The target is 4-hydroxy-4-methyl-2-oxoglutarate aldolase.

Target sequence: MAISTADLYDENRDVQVAEPVLKHFGRKTAFGGEVATVHLYEDNVLMRDKLATSGNGRVLVVDGGGSTWCALLGDRMAQRAIDHGWSGVIINGCVRDSKELAKLDVGVMALATSPRKSRKNGVGAVDVPVTMAGCLIEPGDFLYADEDGIIVSDHDLLS

Starting antibody Fv, numbered sequentially along its heavy (H:) and light (L:) chains: VH: EVQLQQSGPELVKPGASVKVSCKASGYTFEKYVMYWVKQSHGKSLEWIGYIFALFDQTSYNQKFKGKATLTVDKSSSTAFMHLNSLTSEDSAVYYCAREDPDYNYAIAYWGQGTSVTVSS VL: DIVLTQSPASLAVSLGQRATISCKASQSVELWDDQFLNWYQQKPGQPPKLLIYAASNLASAIPARFSGSGSGTDFTLNIHPVQEEDAATYYCQQNYDGRYTFGGGTKLEIK

Structure prediction before any mutation:
């Protein structure tokens, strides 16, 4: 089933539309689901641990504060998301292993790439409101992404 | 360059409190975790905790919960460690320290150390 | 907490010979091929100095006579050839999960 953010927007004018600053890195360029959130800064432990829980088709939104200093996710972490049933991961921050990510059947969006690894202290919070690309995103919102961008709704647009 | 300048030695009585300062320079203070480490004379190093100024978030070694309180003053780029209810077992050299991303976040920058001596 | 056990507690080595120091972790400090085990040198009255990070990588300005090896739970620091200035106490330290611990230390003396 192909998601069309343009069609969803035309039918739901009250959705938030993300600023066009995030790029696709995963093979799956159309994806969506209920949102889970993580807020962190240059430290991927909370994201790593959240992705090890059952995704149930959800999208994980990771607010990394917009830092481009290091990568928060690589191919092994993206494979973890697949293994636990996550539809995608959207990161206000950077990724690495982009060649390998492009082969994985999962949604991955981020600002850019960095070869630098992140800190491992567990700084941040899980299941809190986050901001990303001009959107306020809360746990339990719904997010839809494709080649044209990202929209965020407070209810399921596909049911 | 990165520099961590600690306050001077303290000689205090049992039951008192002490506040050790660590003034940072040469980097964006709030964007790095500041660690605190204890070294008793002739013994190994013990991690006390850290503070991350950007989020006002602390984490403590369970052994030091209730003993140590970590704070920062962002405007002066200074971290503080407050030790309460001092006993002779708190006599040690205390370090502030920072990781370096280029060394897989191993601790690479250390303050000069602050000697705290608790005597009856 | 991850307990780091160093051996020997002290070691006397002749100039030009090899010093070998062991560090054993109570559980693995490996995550996806990364080893979260570091080595420090400390001389009296000074803070620790980073020698080796991620088990085997030299920190900047550290002489090549220092080398580290190991993975998972078993790690080794080698100093060869030992020089006068290497007389110090050496510590392993793990940064695996934010709950850092240090080994008990190994004092190296020059015979």
């Amino acid at each position: 089933m192909a998601i069309s953010t343009a069609d969803l927007y035309d039918e739901n004018r009250d959705v938030q539309v993300a600023e066009p600053v995030l790029k696709h890195f995963g093979r799956k360029t159309a994806f969506g689901g209920e949102v889970a959130t993580v807020h962190l800064y240059e430290d991927n432990v909370l994201m790593r641990d959240k992705l090890a829980t059952s995704g149930n088709g959800r999208v994980l939104v990771v607010d990394g504060g917009g830092s481009t200093w290091c990568a928060l996710l690589g191919d092994r972490m993206a494979q973890r998301a697949i293994d636990h049933g996550w539809s995608g991961v959207i990161i206000n921050g950077c990724v690495r292993d982009s060649k390998e990510l492009a082969k994985l059947d999962v949604g991955v969006m981020a600002l850019a790439t960095s070869p630098r690894k992140s800190r491992k202290n567990g700084v941040g919070a899980v299941d809190v409101p986050v901001t990303m690309a001009g959107c306020l995103i809360e746990p339990g919102d719904f997010l839809y992404a494709d080649e044209d961008g990202i929209i965020v709704s407070d209810h399921d647009l596909l049911s | 360059e990165v520099q961590l300048q600690q306050s001077g030695p303290e000689l205090v009585k049992p039951g008192a409190s002490v506040k050790v300062s660590c003034k940072a320079s040469g980097y964006t203070f709030e964007k790095y975790v500041m660690y605190w480490v204890k070294q008793s004379h002739g013994k190994s190093l013990e991690w006390i905790g850290y503070i991350f100024a950007l989020f006002d978030q602390t984490s403590y070694n369970q052994k030091f919960k209730g003993k140590a309180t970590l704070t920062v003053d962002k405007s002066s780029s200074t971290a503080f460690m407050h030790l309460n209810s001092l006993t002779s077992e708190d006599s040690a050299v205390y370090y502030c320290a920072r990781e370096d991303p280029d060394y897989n976040y191993a601790i690479a920058y250390w303050g000069q150390g602050t000697s705290v001596t608790v005597s009856s | 907490d991850i307990v780091l056990t160093q051996s020997p507690a002290s070691l006397a080595v002749s100039l030009g010979q090899r010093a070998t120091i062991s560090c054993k972790a109570s559980q693995s400090v490996e995550l996806w091929d990364d080893q979260f085990l570091n080595w420090y040198q400390q001389k009296p009255g000074q803070p620790p100095k980073l020698l080796i990070y991620a088990a085997s990588n030299l920190a900047s300005a550290i002489p090549a006579r220092f080398s580290g090896s190991g993975s998972g739970t078993d790690f080794t620091l080698n100093i060869h050839p030992v020089q006068e200035e290497d007389a110090a106490t050496y510590y392993c330290q793990q940064n695996y999960d934010g709950r850092y611990t240090f080994g008990g230390g190994t004092k190296l003396e020059i015979k």

All structures and outcomes described here are computational predictions, untested by experiment.

The first candidate carries H:Asp102→Tyr/H:Tyr105→Arg. The aspartate only grazes target Arg116, whereas H:Tyr105 lies along target Lys117, Ser118 and Arg119 and hydrogen-bonds to the Lys117 backbone. Owing to these substitutions, the predicted complex weakens greatly, and the starting design remains the current lead. No reliable binding pose emerges. Placing arginine beside an already basic loop may be costly, but the two changes cannot be separated.

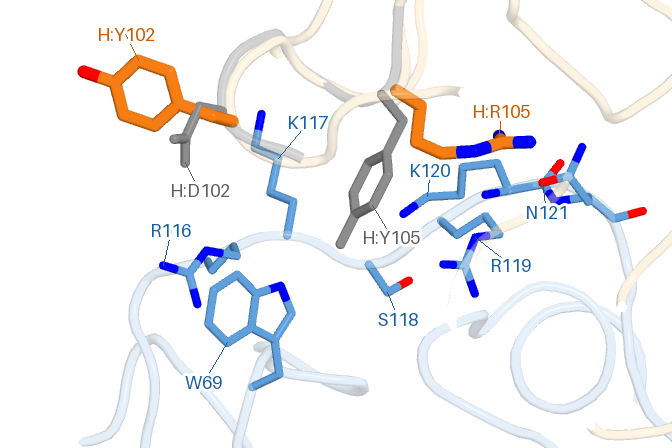
H:Asp102→Tyr/H:Tyr105→Arg overlaid on the starting pose near target Arg116 to Asn121, with old side chains gray, new ones orange and target residues blue. Throughout, dashed lines are the polar contacts of just the one model drawn; the text follows the consensus of the predictions, so the two can differ.

Next comes H:Tyr50→Val/L:Asp34→Tyr. H:Tyr50 contacts target Asn121 and Val123 and hydrogen-bonds to the Asn121 backbone, while L:Asp34 forms a salt bridge with target Lys117. The result is a far looser predicted binder and is discarded. It cannot be placed on the target with confidence, and losing either the ring or the charge could be responsible.

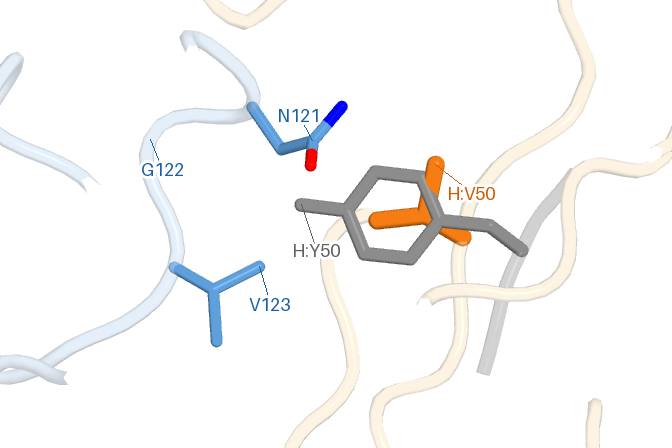
H:Tyr50→Val beside target Asn121, Gly122 and Val123.

In H:Leu54→Phe/L:Gly98→Ala, the original leucine rests against target Tyr41, and the glycine scarcely reaches target Lys120 and Asn121. If both substitutions are applied, predicted binding goes down, so neither is kept. Phenylalanine still meets Tyr41 and alanine now touches Asn121, so the contacts do not explain the decline.

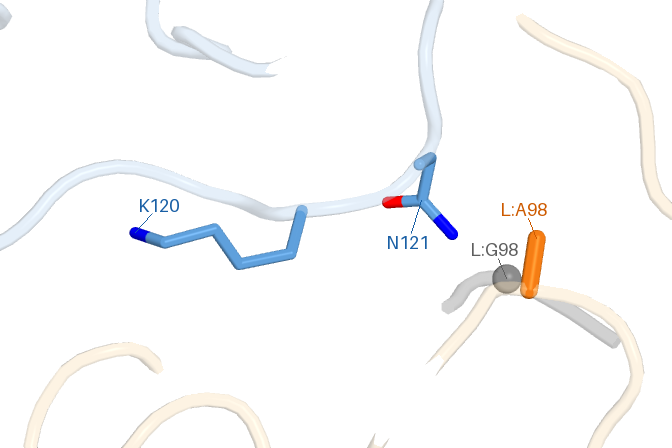
L:Gly98→Ala beside target Lys120 and Asn121.

H:Tyr105→Ser removes the ring that spans target Lys117 to Arg119. With this substitution the modelled complex strengthens, and the candidate becomes the current lead. Serine contacts target Lys120 and hydrogen-bonds to its backbone. H:Tyr32 and H:Pro101 gain contact with target Arg119, although H:Tyr50 lets go of target Asn121. The smaller residue may allow the target loop to settle differently against the antibody.

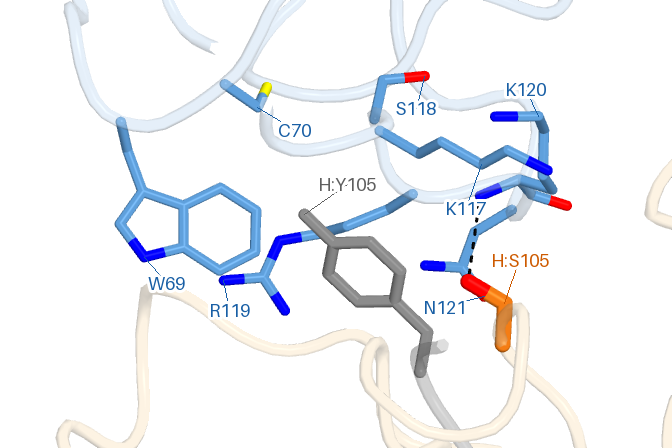
H:Tyr105→Ser beside target Trp69 and Lys117 to Asn121.

H:Ser105→Val then replaces the serine bonded to the target Lys120 backbone. This candidate is expected to bind much more loosely, and serine stays. Valine touches target Arg119 and Lys120 but makes no such bond, suggesting that nonpolar contact alone poorly serves this stretch of polar backbone.

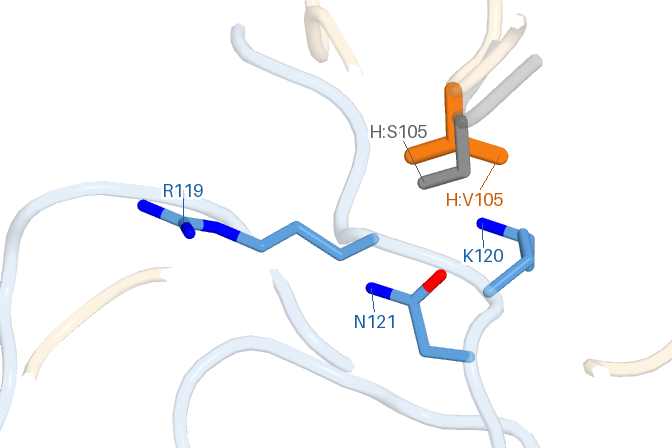
H:Ser105→Val beside target Arg119, Lys120 and Asn121.

H:Tyr50→Phe removes the hydroxyl from a ring that, in the current lead, touches only target Val123. If it is applied, computed binding stays about flat, and tyrosine is retained. Phenylalanine preserves the Val123 contact, so the hydroxyl appears dispensable in this background.

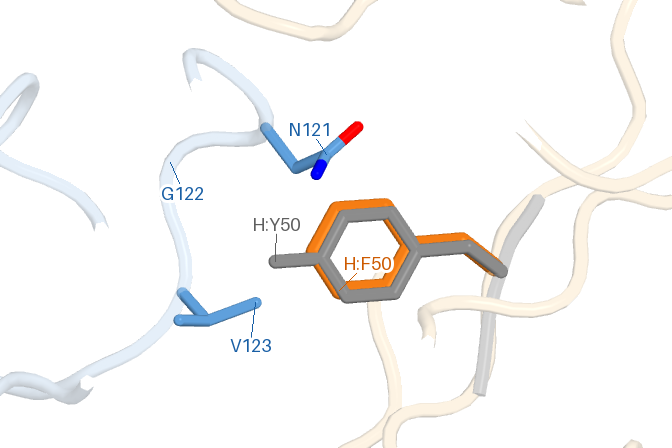
H:Tyr50→Phe beside target Asn121, Gly122 and Val123.

H:Phe52→Val shrinks a side chain that sits against target Tyr41 and Val123. Owing to this change, the predicted complex weakens sharply, and the candidate is dropped. No dependable pose is found; valine is probably too short to bridge these two hydrophobic side chains.

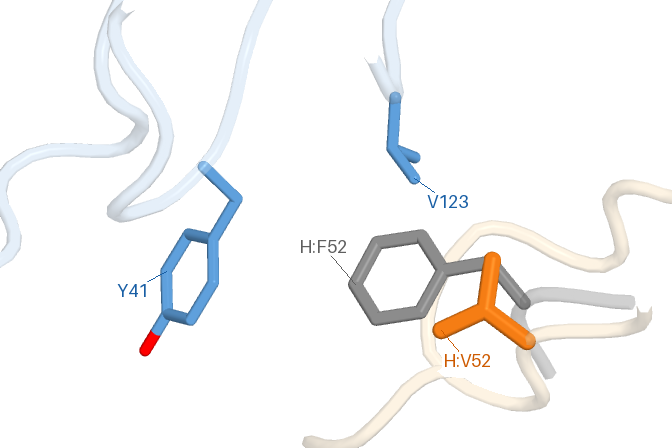
H:Phe52→Val beside target Tyr41 and Val123.

The next candidate combines H:Pro101→Arg/L:Asp97→Pro. H:Pro101 contacts target Trp69 and Arg119, while L:Asp97 only brushes target Arg48. The pair yields a tighter predicted binder, and both substitutions are carried forward. H:Arg101 keeps both contacts and adds a salt bridge to target Glu42, although it sits near the like charge of Arg119. L:Pro97 meets target Val45 and Lys120. The new ion pair and the added packing may each help, but this comparison isolates neither.

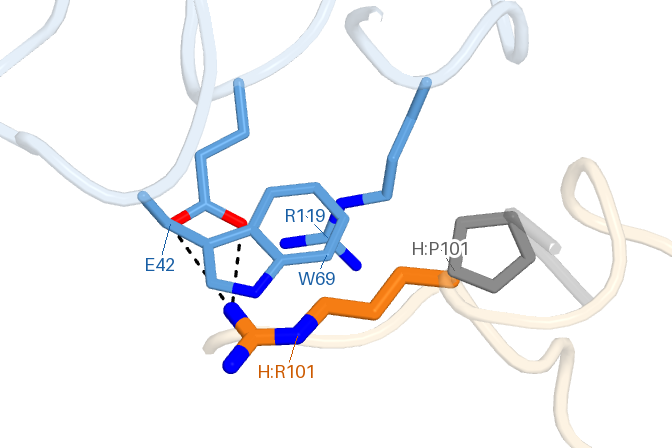
H:Pro101→Arg beside target Glu42, Trp69 and Arg119.

L:Phe36→Met exchanges a ring lying against target Lys120 for a flexible chain. When it is applied, predicted binding is essentially level, and the current lead stands. Methionine also contacts Lys120, presumably because the lysine's aliphatic stem does not require an aromatic partner.

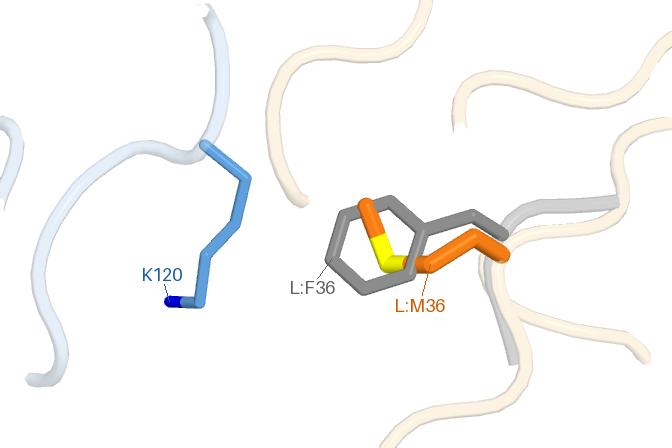
L:Phe36→Met beside target Lys120.

L:Phe36→Ile replaces the same ring, still against target Lys120, with a branched side chain. The modelled complex remains about as stable as before, so phenylalanine is kept. Isoleucine makes no persistent target contact, which suggests that packing at this position contributes little.

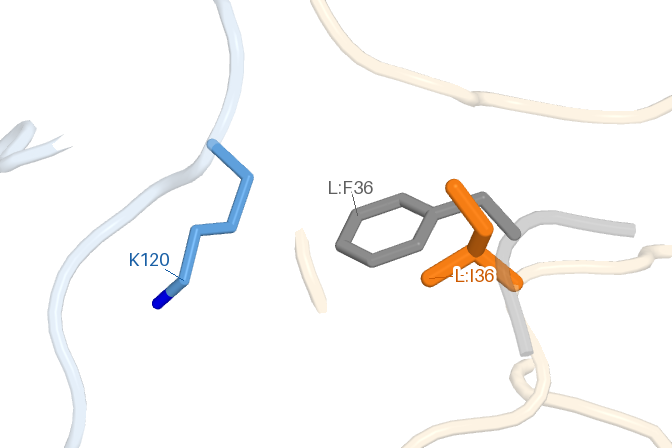
L:Phe36→Ile beside target Lys120.

H:Ser105→Trp enlarges a residue that by now only skims target Arg119, Lys120 and Asn121. The resulting antibody is predicted to bind more tightly and becomes the current lead. Tryptophan contacts target Glu42, Trp69, Ser118 and Arg119 and hydrogen-bonds to the backbone of Lys117 and Ser118. H:Tyr50 regains its bond to target Asn121, and H:Arg101 no longer crowds target Arg119. Size alone is an unlikely explanation, since serine outperforms tyrosine in the earlier background. More plausibly, tryptophan combines the backbone bonding that valine lacks with a reach to Glu42 and Trp69 that tyrosine does not show.

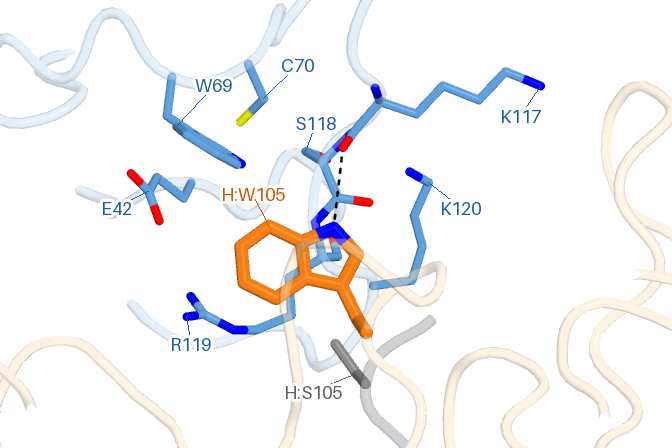
H:Ser105→Trp beside target Glu42, Trp69 and Lys117 to Lys120.

H:Leu54→Val shortens a side chain resting on target Tyr41. If this substitution is made, expected binding falls, so leucine stays. Valine has no stable contact with the target, apparently because it cannot reach the tyrosine ring.

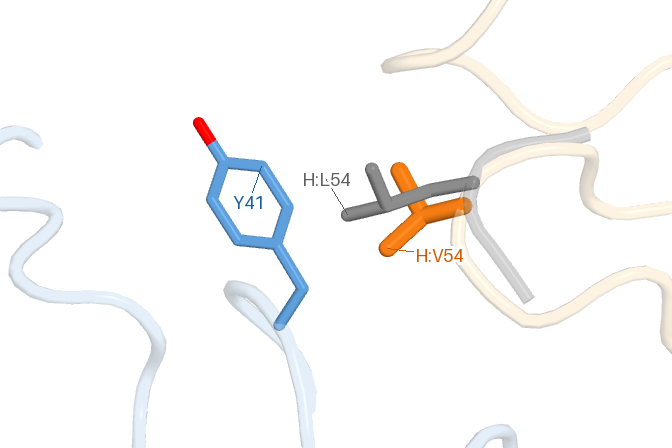
H:Leu54→Val beside target Tyr41.

H:Glu99→Tyr replaces an acid that lies against target Arg119 and forms a salt bridge with it. As a result, the computed complex weakens greatly, and glutamate is retained. Tyrosine still touches Arg119, and H:Tyr35 and L:Tyr100 gain hydrogen bonds to it, but the salt bridge disappears, as do the bonds from the H:Lys31 backbone to Arg119 and from H:Tyr35 to target Asn121. Neutral partners seem unable to make up for the charge.

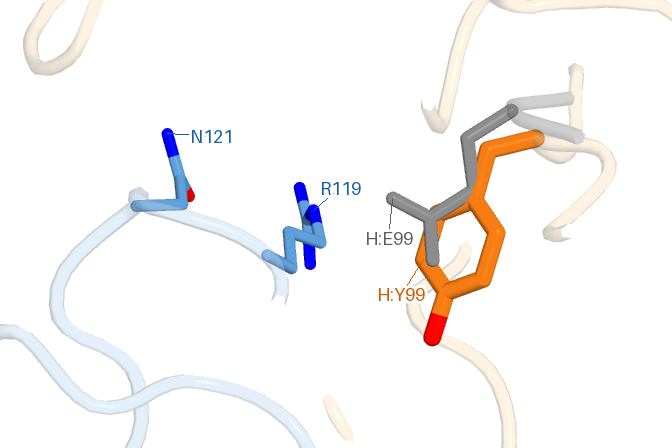
H:Glu99→Tyr beside target Arg119 and Asn121.

H:Arg101→Met puts a long, uncharged side chain in place of one that pairs with target Glu42 and contacts target Trp69. The candidate is a far looser predicted binder and is rejected. Methionine touches target Trp69 and Arg116 but cannot form the salt bridge, and H:Trp105 also loses contact with Glu42. Arginine therefore appears to matter here for its charged tip as well as its packing.

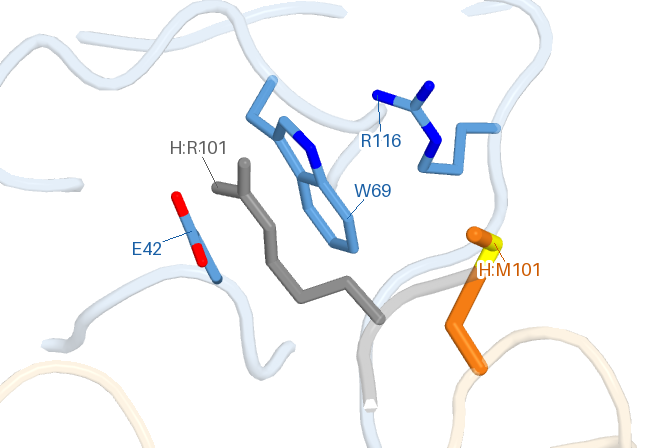
H:Arg101→Met beside target Glu42, Trp69 and Arg116.

The best design overall carries H:Pro101→Arg/H:Tyr105→Trp/L:Asp97→Pro. It has a confidently modelled interface and is predicted to bind far better than the starting antibody.

Final sequence: VH: EVQLQQSGPELVKPGASVKVSCKASGYTFEKYVMYWVKQSHGKSLEWIGYIFALFDQTSYNQKFKGKATLTVDKSSSTAFMHLNSLTSEDSAVYYCAREDRDYNWAIAYWGQGTSVTVSS VL: DIVLTQSPASLAVSLGQRATISCKASQSVELWDDQFLNWYQQKPGQPPKLLIYAASNLASAIPARFSGSGSGTDFTLNIHPVQEEDAATYYCQQNYPGRYTFGGGTKLEIK

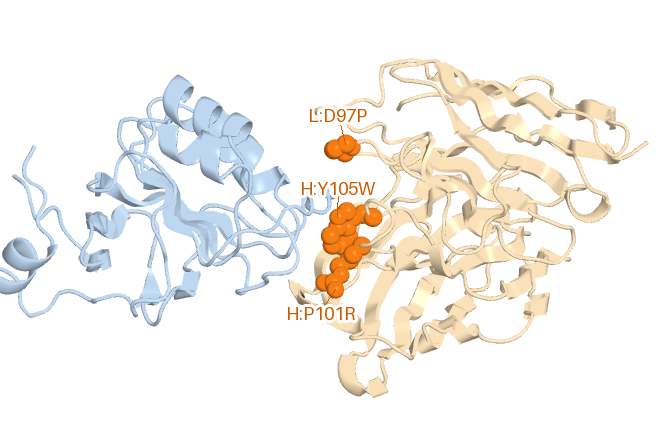
The final complex, with the target pale blue, the antibody pale orange and side chains that differ from the start as orange spheres.

The predictions favor a binder that matches the target's charges individually, with an acid at H:99 for target Arg119 and arginine at H:101 for target Glu42. At H:105 they favor tryptophan, which joins broad packing to hydrogen bonds with the target's loop backbone. The patch around target Tyr41 and Val123 is best served by an aromatic ring at H:52 and leucine at H:54, alongside the unvaried H:Phe55. The favored design also keeps a ring at H:50, acids at L:33 and L:34 facing target Arg76 and Lys117, and proline at L:97, although their separate contributions are unresolved. L:36 tolerates other hydrophobic residues. The changes to avoid are neutralizing H:99 or H:101 and placing valine at H:52, H:54 or H:105. Arginine at H:105 and valine at H:50 are also suspect, though the evidence comes only from paired substitutions.